The target, a bacterial S-adenosylmethionine decarboxylase: MKSRHKLKNTYGYELILDLHGCDVLTFNRDSLKAFFKELCAEIKMTRCDLHFWDDVGVDPEEQQTSPHTKGTSAVQFILTSTIVIHTLDLLGAVYINIFSCKEYDKDKAEELTKAWFKAKECRSHFIERI

The starting binder, an antibody Fv: VH: QVQLQESGPGLVKPSETLSLTCTVSGFSLSDYMWHWVRQAPGKGLEWLGVIIFSGLTYYNTPFTSRLTISVDTSKNQFSLKLSSVTAADTAVYYCARNENIYNTHWGQGTLVTVSS VL: EIVLTQSPDFQSVTPKEKVTITCRASQSVRSYLHWYQQKPDQSPKLLIKHATRLESGIPSRFSGSGSGTDFTLTINSLEAEDAATYYCQQFYQLEWTFGQGTKLEIK

Predicted complex (target, then binder):
């Protein structure tokens, strides 16, 4: 955590996006890796470790089958916190949390995210963390 | 055991609204995805739309101006309304429940004829 | 919209022969594809789910293969009761689409 140069009454911010009507062709590891690279460049965040959870390399009998879980999930650690994403194949939906103690342009983040997944609808919330 | 049963008038006059109900037994509507599909006599299967567990609806493009899909959770039913019908809307209408990547359950179908 | 194109539209087949029906998608649907059998005045009956998995109670002479854009339904030794119309269906996105159908008749 970087030292502060001025007092704040908040620790940081979190943008929560619910995307619907998305292009499921963008729901894969390569797409998400490129997305995090572009998003972090846009909002000026330093990427750290990236971890995936999906069915790649999973035996068919052990794979997810439910609309609520079948998809590609990832945690992108950033120097100033985390970005968590769940893409859901059967729903054509994306759920993402962009949490950072460093202030960022939430409008650019939302705009890029909607464009990347070609979302037809987006519900957003922007929350202060204290 | 899951059962889906379509019900509604078998005959609808042109320009009126076709209204069908799918009654579901054995589970809650809020857990799955609920589709309507139709098949005109001698024709193939045509997807109409879906309502998902969040209440969001998605309609096939030709039907977006005429189609409404809705739920009544208290009766465990979901419904189809198709306005301004013509003879081209004569078809067998099926409701279907999609559980996961493997399982889709179909109702028996109900014939709706659009005629004067 | 993902368009599914089946081939052939119609085929007249001798019992005991091998039948191959194809389904081509306009874009990848990975393995999110089902095959149905439909006889006159009946609802569609699921045969092959998720491209390759045989539905419970379906005879082993039916099989499915393929992924991405090209899919095949195979009947390895046709029986008289297999005379029906066959449809592929994608569920890769919420918006389902169906192939136009393939009608099989017995010679």
């Amino acid at each position: 955590m970087k030292s502060r140069h001025k007092l704040k009454n908040t620790y940081g911010y979190e943008l929560i996006l619910d995307l619907h009507g998305c292009d499921v062709l963008t729901f894969n590891r390569d797409s998400l890796k490129a997305f995090f690279k572009e998003l972090c460049a846009e909002i000026k965040m330093t990427r750290c470790d990236l971890h995936f959870w999906d069915d790649v390399g999973v035996d068919p009998e052990e794979q997810q089958t439910s609309p609520h879980t079948k998809g590609t999930s990832a945690v992108q650690f950033i120097l100033t916190s985390t970005i968590v994403i769940h893409t859901l194949d059967l729903l054509g939906a994306v759920y993402i949390n962009i949490f950072s103690c460093k202030e960022y342009d939430k409008d650019k983040a939302e705009e890029l995210t909607k464009a990347w997944f070609k979302a037809k609808e987006c519900r957003s919330h922007f929350i202060e963390r204290i | 055991q899951v059962q889906l049963q379509e019900s509604g008038p078998g005959l609808v006059k042109p320009s009126e609204t076709l209204s069908l109900t799918c009654t579901v037994s054995g589970f809650s509507l809020s857990d799955y995805m609920w589709h309507w599909v139709r098949q005109a006599p001698g024709k193939g299967l045509e997807w109409l739309g879906v309502i998902i567990f969040s209440g969001l609806t998605y309609y096939n493009t030709p039907f977006t101006s005429r189609l409404t899909i809705s739920v009544d959770t208290s009766k465990n039913q979901f419904s189809l309304k198709l306005s301004s019908v013509t003879a081209a809307d004569t078809a067998v209408y099926y409701c279907a429940r999609n559980e996961n990547i493997y399982n889709t359950h179909w109702g028996q179908g109900t014939l709706v004829t659009v005629s004067s | 919209e993902i368009v599914l194109t089946q081939s052939p539209d119609f085929q007249s087949v001798t019992p005991k022969e091998k039948v191959t029906i194809t389904c081509r998608a306009s874009q990848s649907v990975r393995s999110y594809l089902h095959w149905y059998q439909q006889k006159p005045d009946q609802s569609p009956k699921l045969l092959i789910k998720h491209a390759t998995r045989l539905e419970s109670g379906i005879p082993s002479r039916f099989s499915g293969s393929g992924s991405g854009t090209d899919f095949t339904l195979t009947i390895n030794s046709l029986e008289a009761e297999d005379a029906a119309t066959y449809y592929c269906q994608q569920f890769y996105q919420l918006e389902w689409t169906f192939g136009q159908g393939t009608k099989l008749e017995i010679k």

The site combines hydrophobic side chains (Val24, Leu25, Leu90, Leu91) with the charged Asp89, a loop from Gln64 to Lys70, and a stretch around His20 and Gly21. Numbering is sequential along each chain. Binder residues are marked heavy-chain or light-chain, and all others are the target's. Every structure and outcome here comes from computation, and none has been measured. Each candidate is made from the best design so far, called the baseline, and compared with it.

What does tyrosine in place of light-chain Leu94 do?

Result: The candidate scores above the starting design and becomes the baseline. In this CDR-L3 position, leucine rests against Leu91. Tyrosine keeps that contact, reaches Gly21 and Gly92, and makes a backbone-to-backbone hydrogen bond with Leu90. Heavy-chain Met33 also gains contact with Leu90, and heavy-chain Ile101 with Lys70. Glycines leave the target's backbone exposed, and a longer side chain probably covers it better.

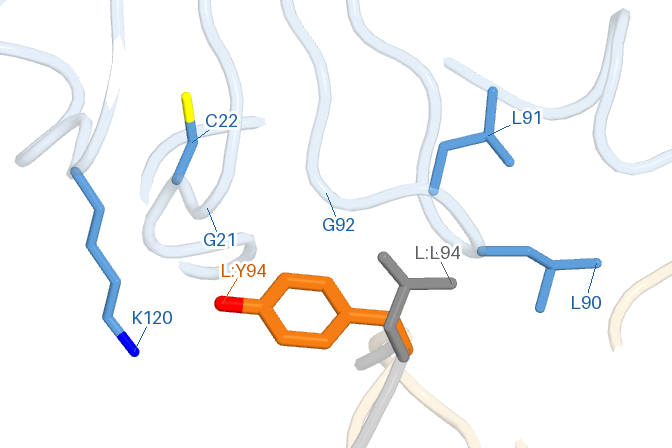
Tyrosine in place of light-chain Leu94 near Gly21, Leu90, Leu91 and Gly92, with the old side chain gray, the new one orange and target residues blue. Each close-up shows one of several predicted models, with close polar atoms joined by dashes; the text follows the consensus of the predictions, so the two can differ.

How does a candidate fare with arginine in place of heavy-chain Ile52, tryptophan in place of heavy-chain Leu56 and arginine in place of light-chain Glu95?

Result: It scores far below the baseline and is dropped. Before the changes, the CDR-H2 isoleucine grazes Leu91, the nearby leucine lies against His20, and the CDR-L3 glutamate forms a salt bridge with Lys120. The candidate cannot be placed reliably on the target. Crowding in CDR-H2 and repulsion from Lys120 are both plausible, but their effects cannot be separated.

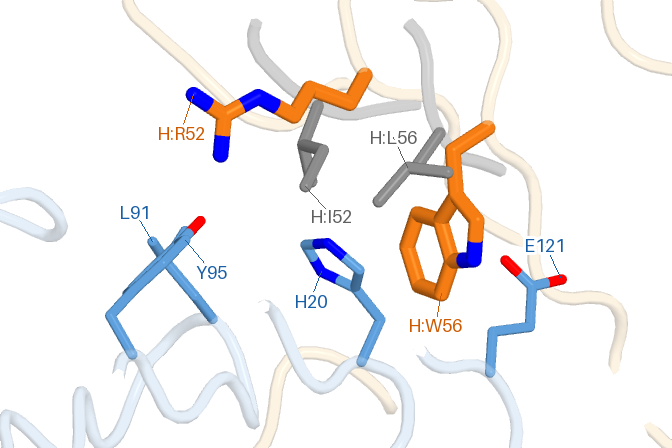
Arginine and tryptophan in place of heavy-chain Ile52 and Leu56, laid onto the baseline's pose near His20, Leu91, Tyr95 and Glu121.

What about methionine in place of heavy-chain Leu56?

Result: The two score about level, so leucine stays. Either side chain sits against His20, which suggests that this contact needs only a medium-sized nonpolar group, branched or not.

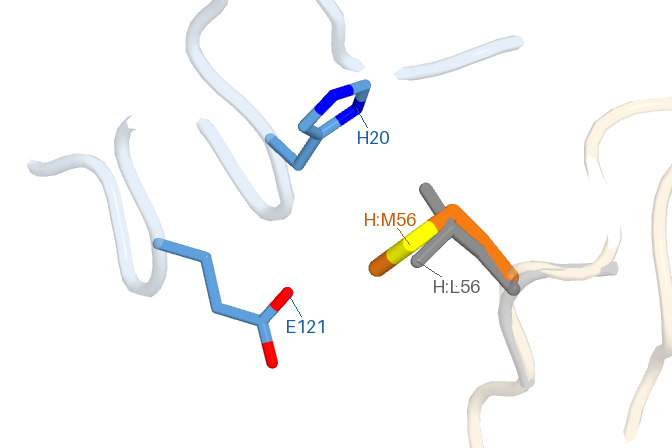
Methionine in place of heavy-chain Leu56, with His20 and Glu121.

What follows from serine in place of light-chain Gln93?

Result: This candidate scores above the baseline, and the change is kept. Serine preserves this CDR-L3 position's contact with Val24 and adds hydrogen bonds to the backbone of Asp89 and Gly92. Next door, light-chain Tyr94 gains a hydrogen bond to Lys120 and loses its contact with Leu91. The short side chain seems to hold a polar group at a better distance from the target's backbone than glutamine can.

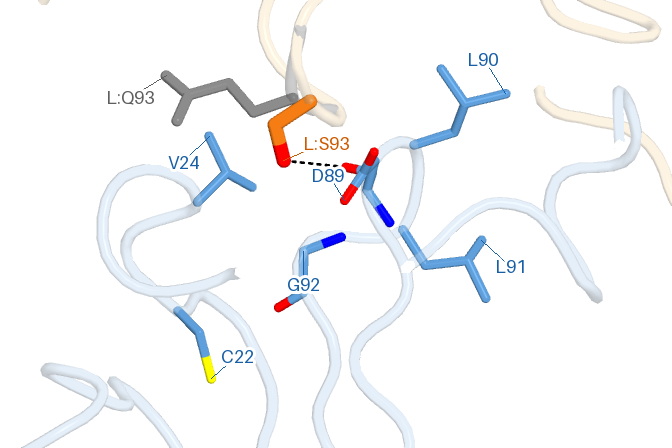
Serine in place of light-chain Gln93, with Val24, Asp89 and Gly92.

How does tryptophan in place of heavy-chain Asn100 compare?

Result: It scores far below the baseline, and asparagine stays. The asparagine lies in CDR-H3 against Thr65, whose backbone is hydrogen-bonded to that of heavy-chain Ile101. No dependable model of the complex emerges with tryptophan. Its large double ring may not fit where the two loops run so close together.

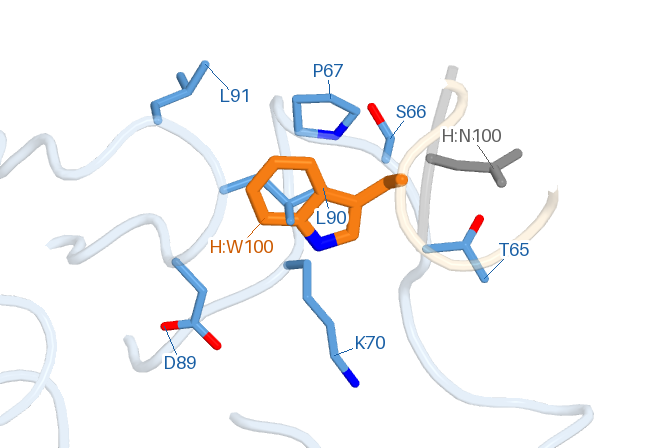
Tryptophan in place of heavy-chain Asn100, laid onto the baseline's pose near Thr65, Ser66, Pro67 and Lys70.

What happens with methionine in place of both heavy-chain Phe53 and heavy-chain Asn98, plus isoleucine in place of light-chain Tyr92?

Result: The combination scores above the baseline, and all three changes are carried forward. In CDR-H2, the phenylalanine touches His68 and Leu91, while its replacement finds no lasting partner. In CDR-H3, the asparagine only skims Leu90, whereas methionine settles against it. In CDR-L3, isoleucine meets Val24 as tyrosine does. Better hydrophobic cover of Leu90 could outweigh the lost ring contacts, but no change is tested alone, so none can take the credit.

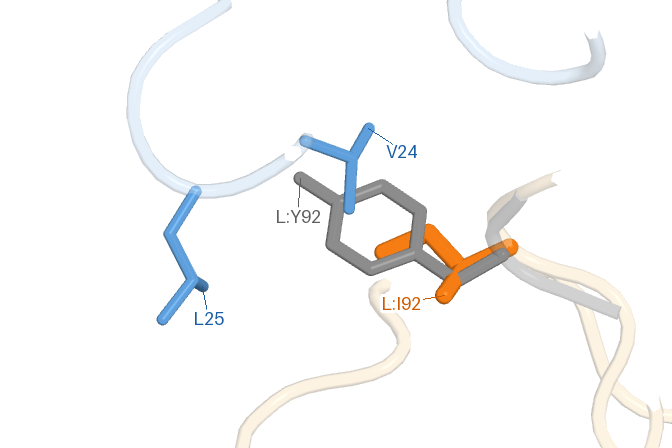
Isoleucine in place of light-chain Tyr92, with Val24 and Leu25.

What is the effect of tryptophan in place of heavy-chain Tyr102, glycine in place of light-chain Arg53 and tryptophan in place of light-chain Tyr94?

Result: The candidate scores below the baseline and is set aside. The CDR-H3 tryptophan still touches Thr65. Glycine removes the salt bridge from CDR-L2 to Glu61. The CDR-L3 tryptophan keeps the backbone hydrogen bond with Leu90 but no longer covers Gly21 and Gly92, and light-chain Ser93 loses its bond to Asp89. Any of these losses could contribute.

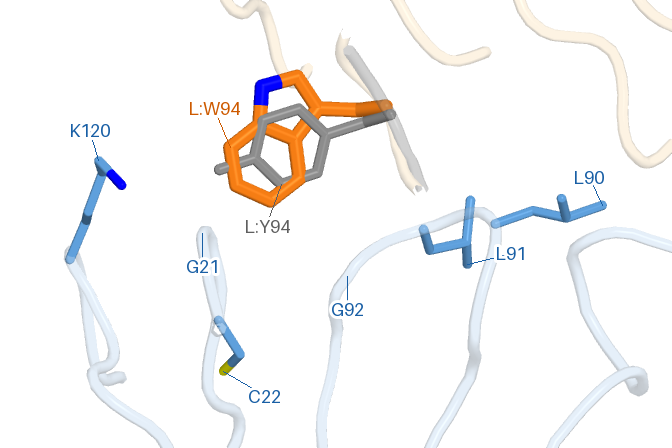
Tryptophan in place of light-chain Tyr94, with Gly21, Leu90, Leu91 and Gly92.

What does glycine in place of heavy-chain Tyr58 do?

Result: It scores below the baseline, so tyrosine remains. This CDR-H2 tyrosine lies against Gly21 and hydrogen-bonds to its backbone. Glycine, lacking a side chain, holds no stable contact with the target. Light-chain Tyr94 regains contact with Leu91, apparently without making up the loss.

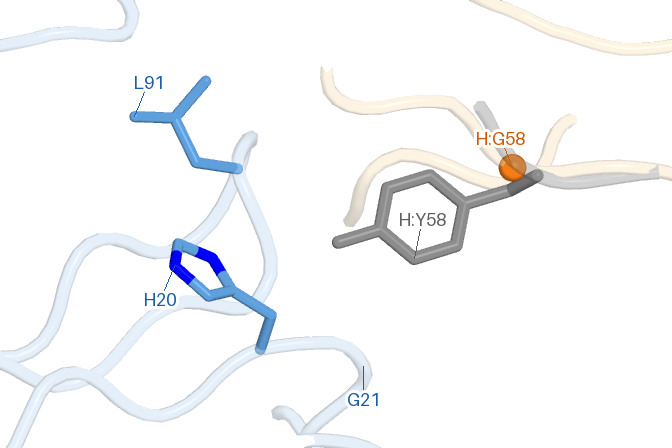
Glycine in place of heavy-chain Tyr58, with His20, Gly21 and Leu91.

How does glutamate in place of light-chain Ile92 fare?

Result: Glutamate scores far below the baseline and is not kept. Isoleucine, like tyrosine before it, offers Val24 a nonpolar surface. The modelled placement with glutamate is too uncertain to show contacts, but a likely cost is stripping water from a charged group beside a hydrophobic side chain.

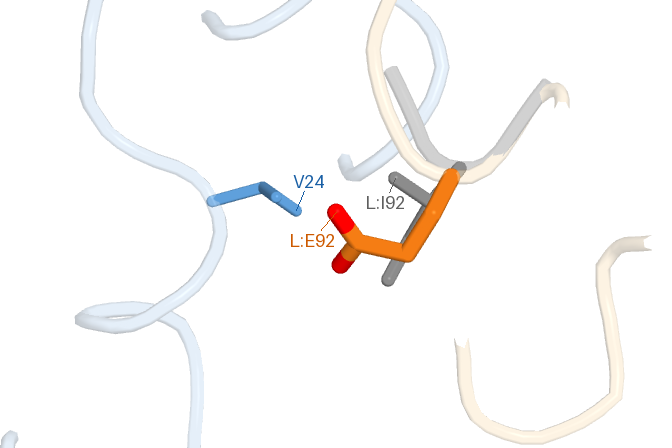
Glutamate in place of light-chain Ile92, laid onto the baseline's pose beside Val24.

What comes of histidine in place of heavy-chain Asp31?

Result: The candidate scores about the same as the baseline, which stands. The CDR-H1 aspartate touches His68 and hydrogen-bonds to it, while histidine only brushes it. The contacts alone do not explain why this costs so little.

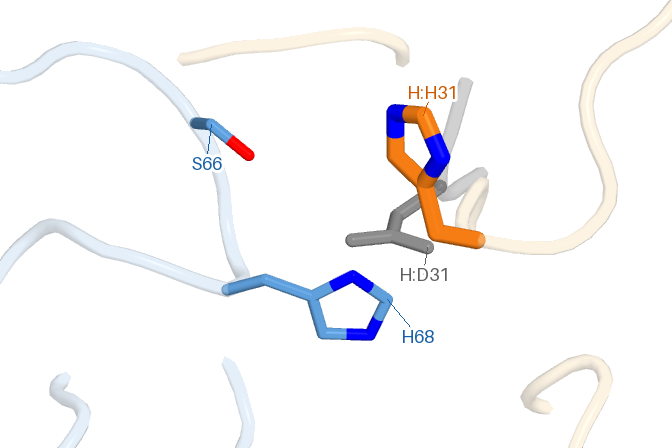
Histidine in place of heavy-chain Asp31, with Ser66 and His68.

What about leucine in place of light-chain Gln27?

Result: It scores roughly level with the baseline, and glutamine stays. Glutamine in CDR-L1 leans on Leu25, but the new leucine scarcely reaches it. A hydrophobic side chain presumably brings little unless it sits snugly against its partner.

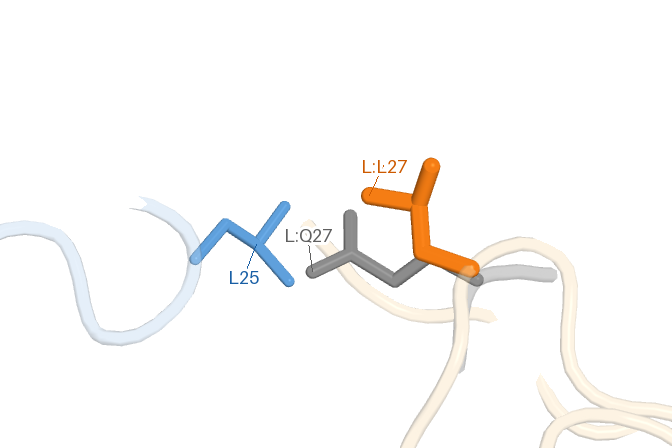
Leucine in place of light-chain Gln27, with Leu25.

How does leucine in place of heavy-chain Tyr58 compare?

Result: This candidate scores below the baseline and is dropped. Leucine keeps the contact with Gly21 but cannot make the hydrogen bond. Heavy-chain Ile52 also loses contact with Leu91, and light-chain Tyr32 no longer presses against Asp89 and Leu90, although light-chain Tyr94 picks up Leu91. Together with the glycine candidate, this suggests that touching Gly21 is not enough, and that tyrosine's hydroxyl or ring helps seat the binder.

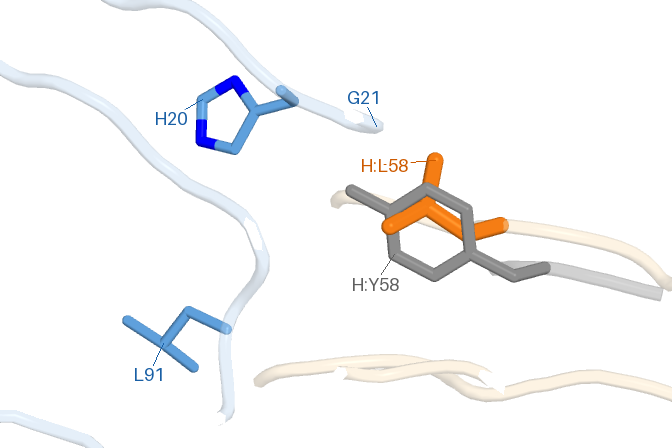
Leucine in place of heavy-chain Tyr58, with His20, Gly21 and Leu91.

What happens with glycine in place of light-chain Ser28?

Result: Candidate and baseline score about alike, and serine is retained. Both residues make only glancing contact with Leu25, so this CDR-L1 side chain probably contributes little.

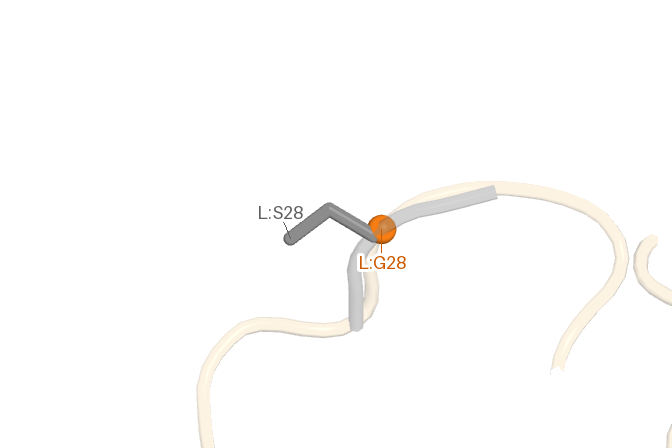
Glycine in place of light-chain Ser28, with no target residue near enough to be drawn.

What follows from arginine in place of light-chain Tyr94?

Result: It scores on a par with the baseline, so tyrosine stays. Arginine keeps the Gly21 contact and the backbone bond with Leu90, but loses Gly92. It forms a salt bridge with Glu121 while bringing its positive charge close to Lys120. Elsewhere, heavy-chain Tyr58 gains a hydrogen bond to His20, and heavy-chain Ile52 parts from Leu91. Light-chain Ser93 leaves Val24 and now bonds to Asp89 through its own backbone. The gains and losses appear to cancel.

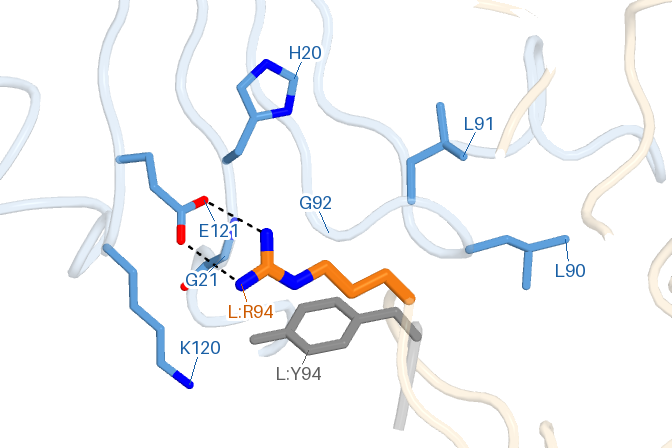
Arginine in place of light-chain Tyr94, with Gly21, Leu90, Lys120 and Glu121.

The best design carries heavy-chain Met53 and Met98 with light-chain Ile92, Ser93 and Tyr94. It scores far above the start, and its interface is predicted with confidence.

Its sequence: VH: QVQLQESGPGLVKPSETLSLTCTVSGFSLSDYMWHWVRQAPGKGLEWLGVIIMSGLTYYNTPFTSRLTISVDTSKNQFSLKLSSVTAADTAVYYCARMENIYNTHWGQGTLVTVSS VL: EIVLTQSPDFQSVTPKEKVTITCRASQSVRSYLHWYQQKPDQSPKLLIKHATRLESGIPSRFSGSGSGTDFTLTINSLEAEDAATYYCQQFISYEWTFGQGTKLEIK

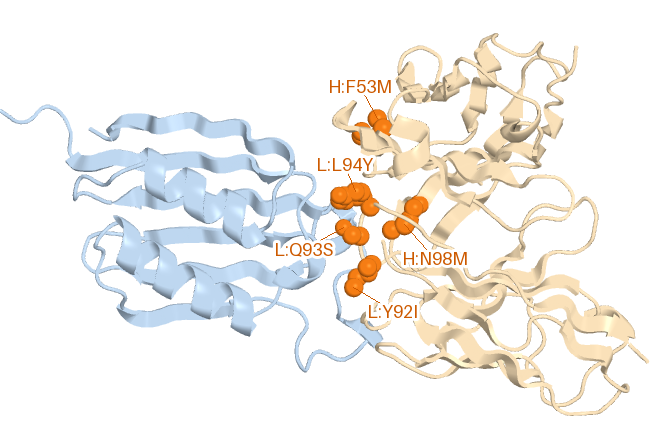
The whole final complex, with the target pale blue, the binder pale orange and the side chains that differ from the start as orange spheres.

The predictions favor a binder that surrounds Leu90 and Leu91 with nonpolar side chains, here heavy-chain Met33, Ile52, Met98 and Ile101 and light-chain Phe91. Along light-chain CDR-L3, they favor a hydrophobic residue at 92 against Val24, a small hydrogen-bonding one at 93, and one at 94 that reaches Gly21, such as tyrosine or arginine. Tyrosine is preferred at heavy-chain 58, where it bonds to the backbone of Gly21. The best model also pairs light-chain Arg30 and Tyr32 with Asp89, light-chain Arg53 with Glu61, and the CDR-H3 backbone with Thr65.

Heavy-chain 31 and light-chain 27 and 28 tolerate the changes tried, and heavy-chain 56 accepts methionine. The predictions argue against great bulk at heavy-chain 100, negative charge at light-chain 92, and smaller side chains that cannot hydrogen-bond at heavy-chain 58. Enlarging heavy-chain 52 and 56 or removing the salt bridges to Glu61 and Lys120 also looks risky, though those changes appear only in combination.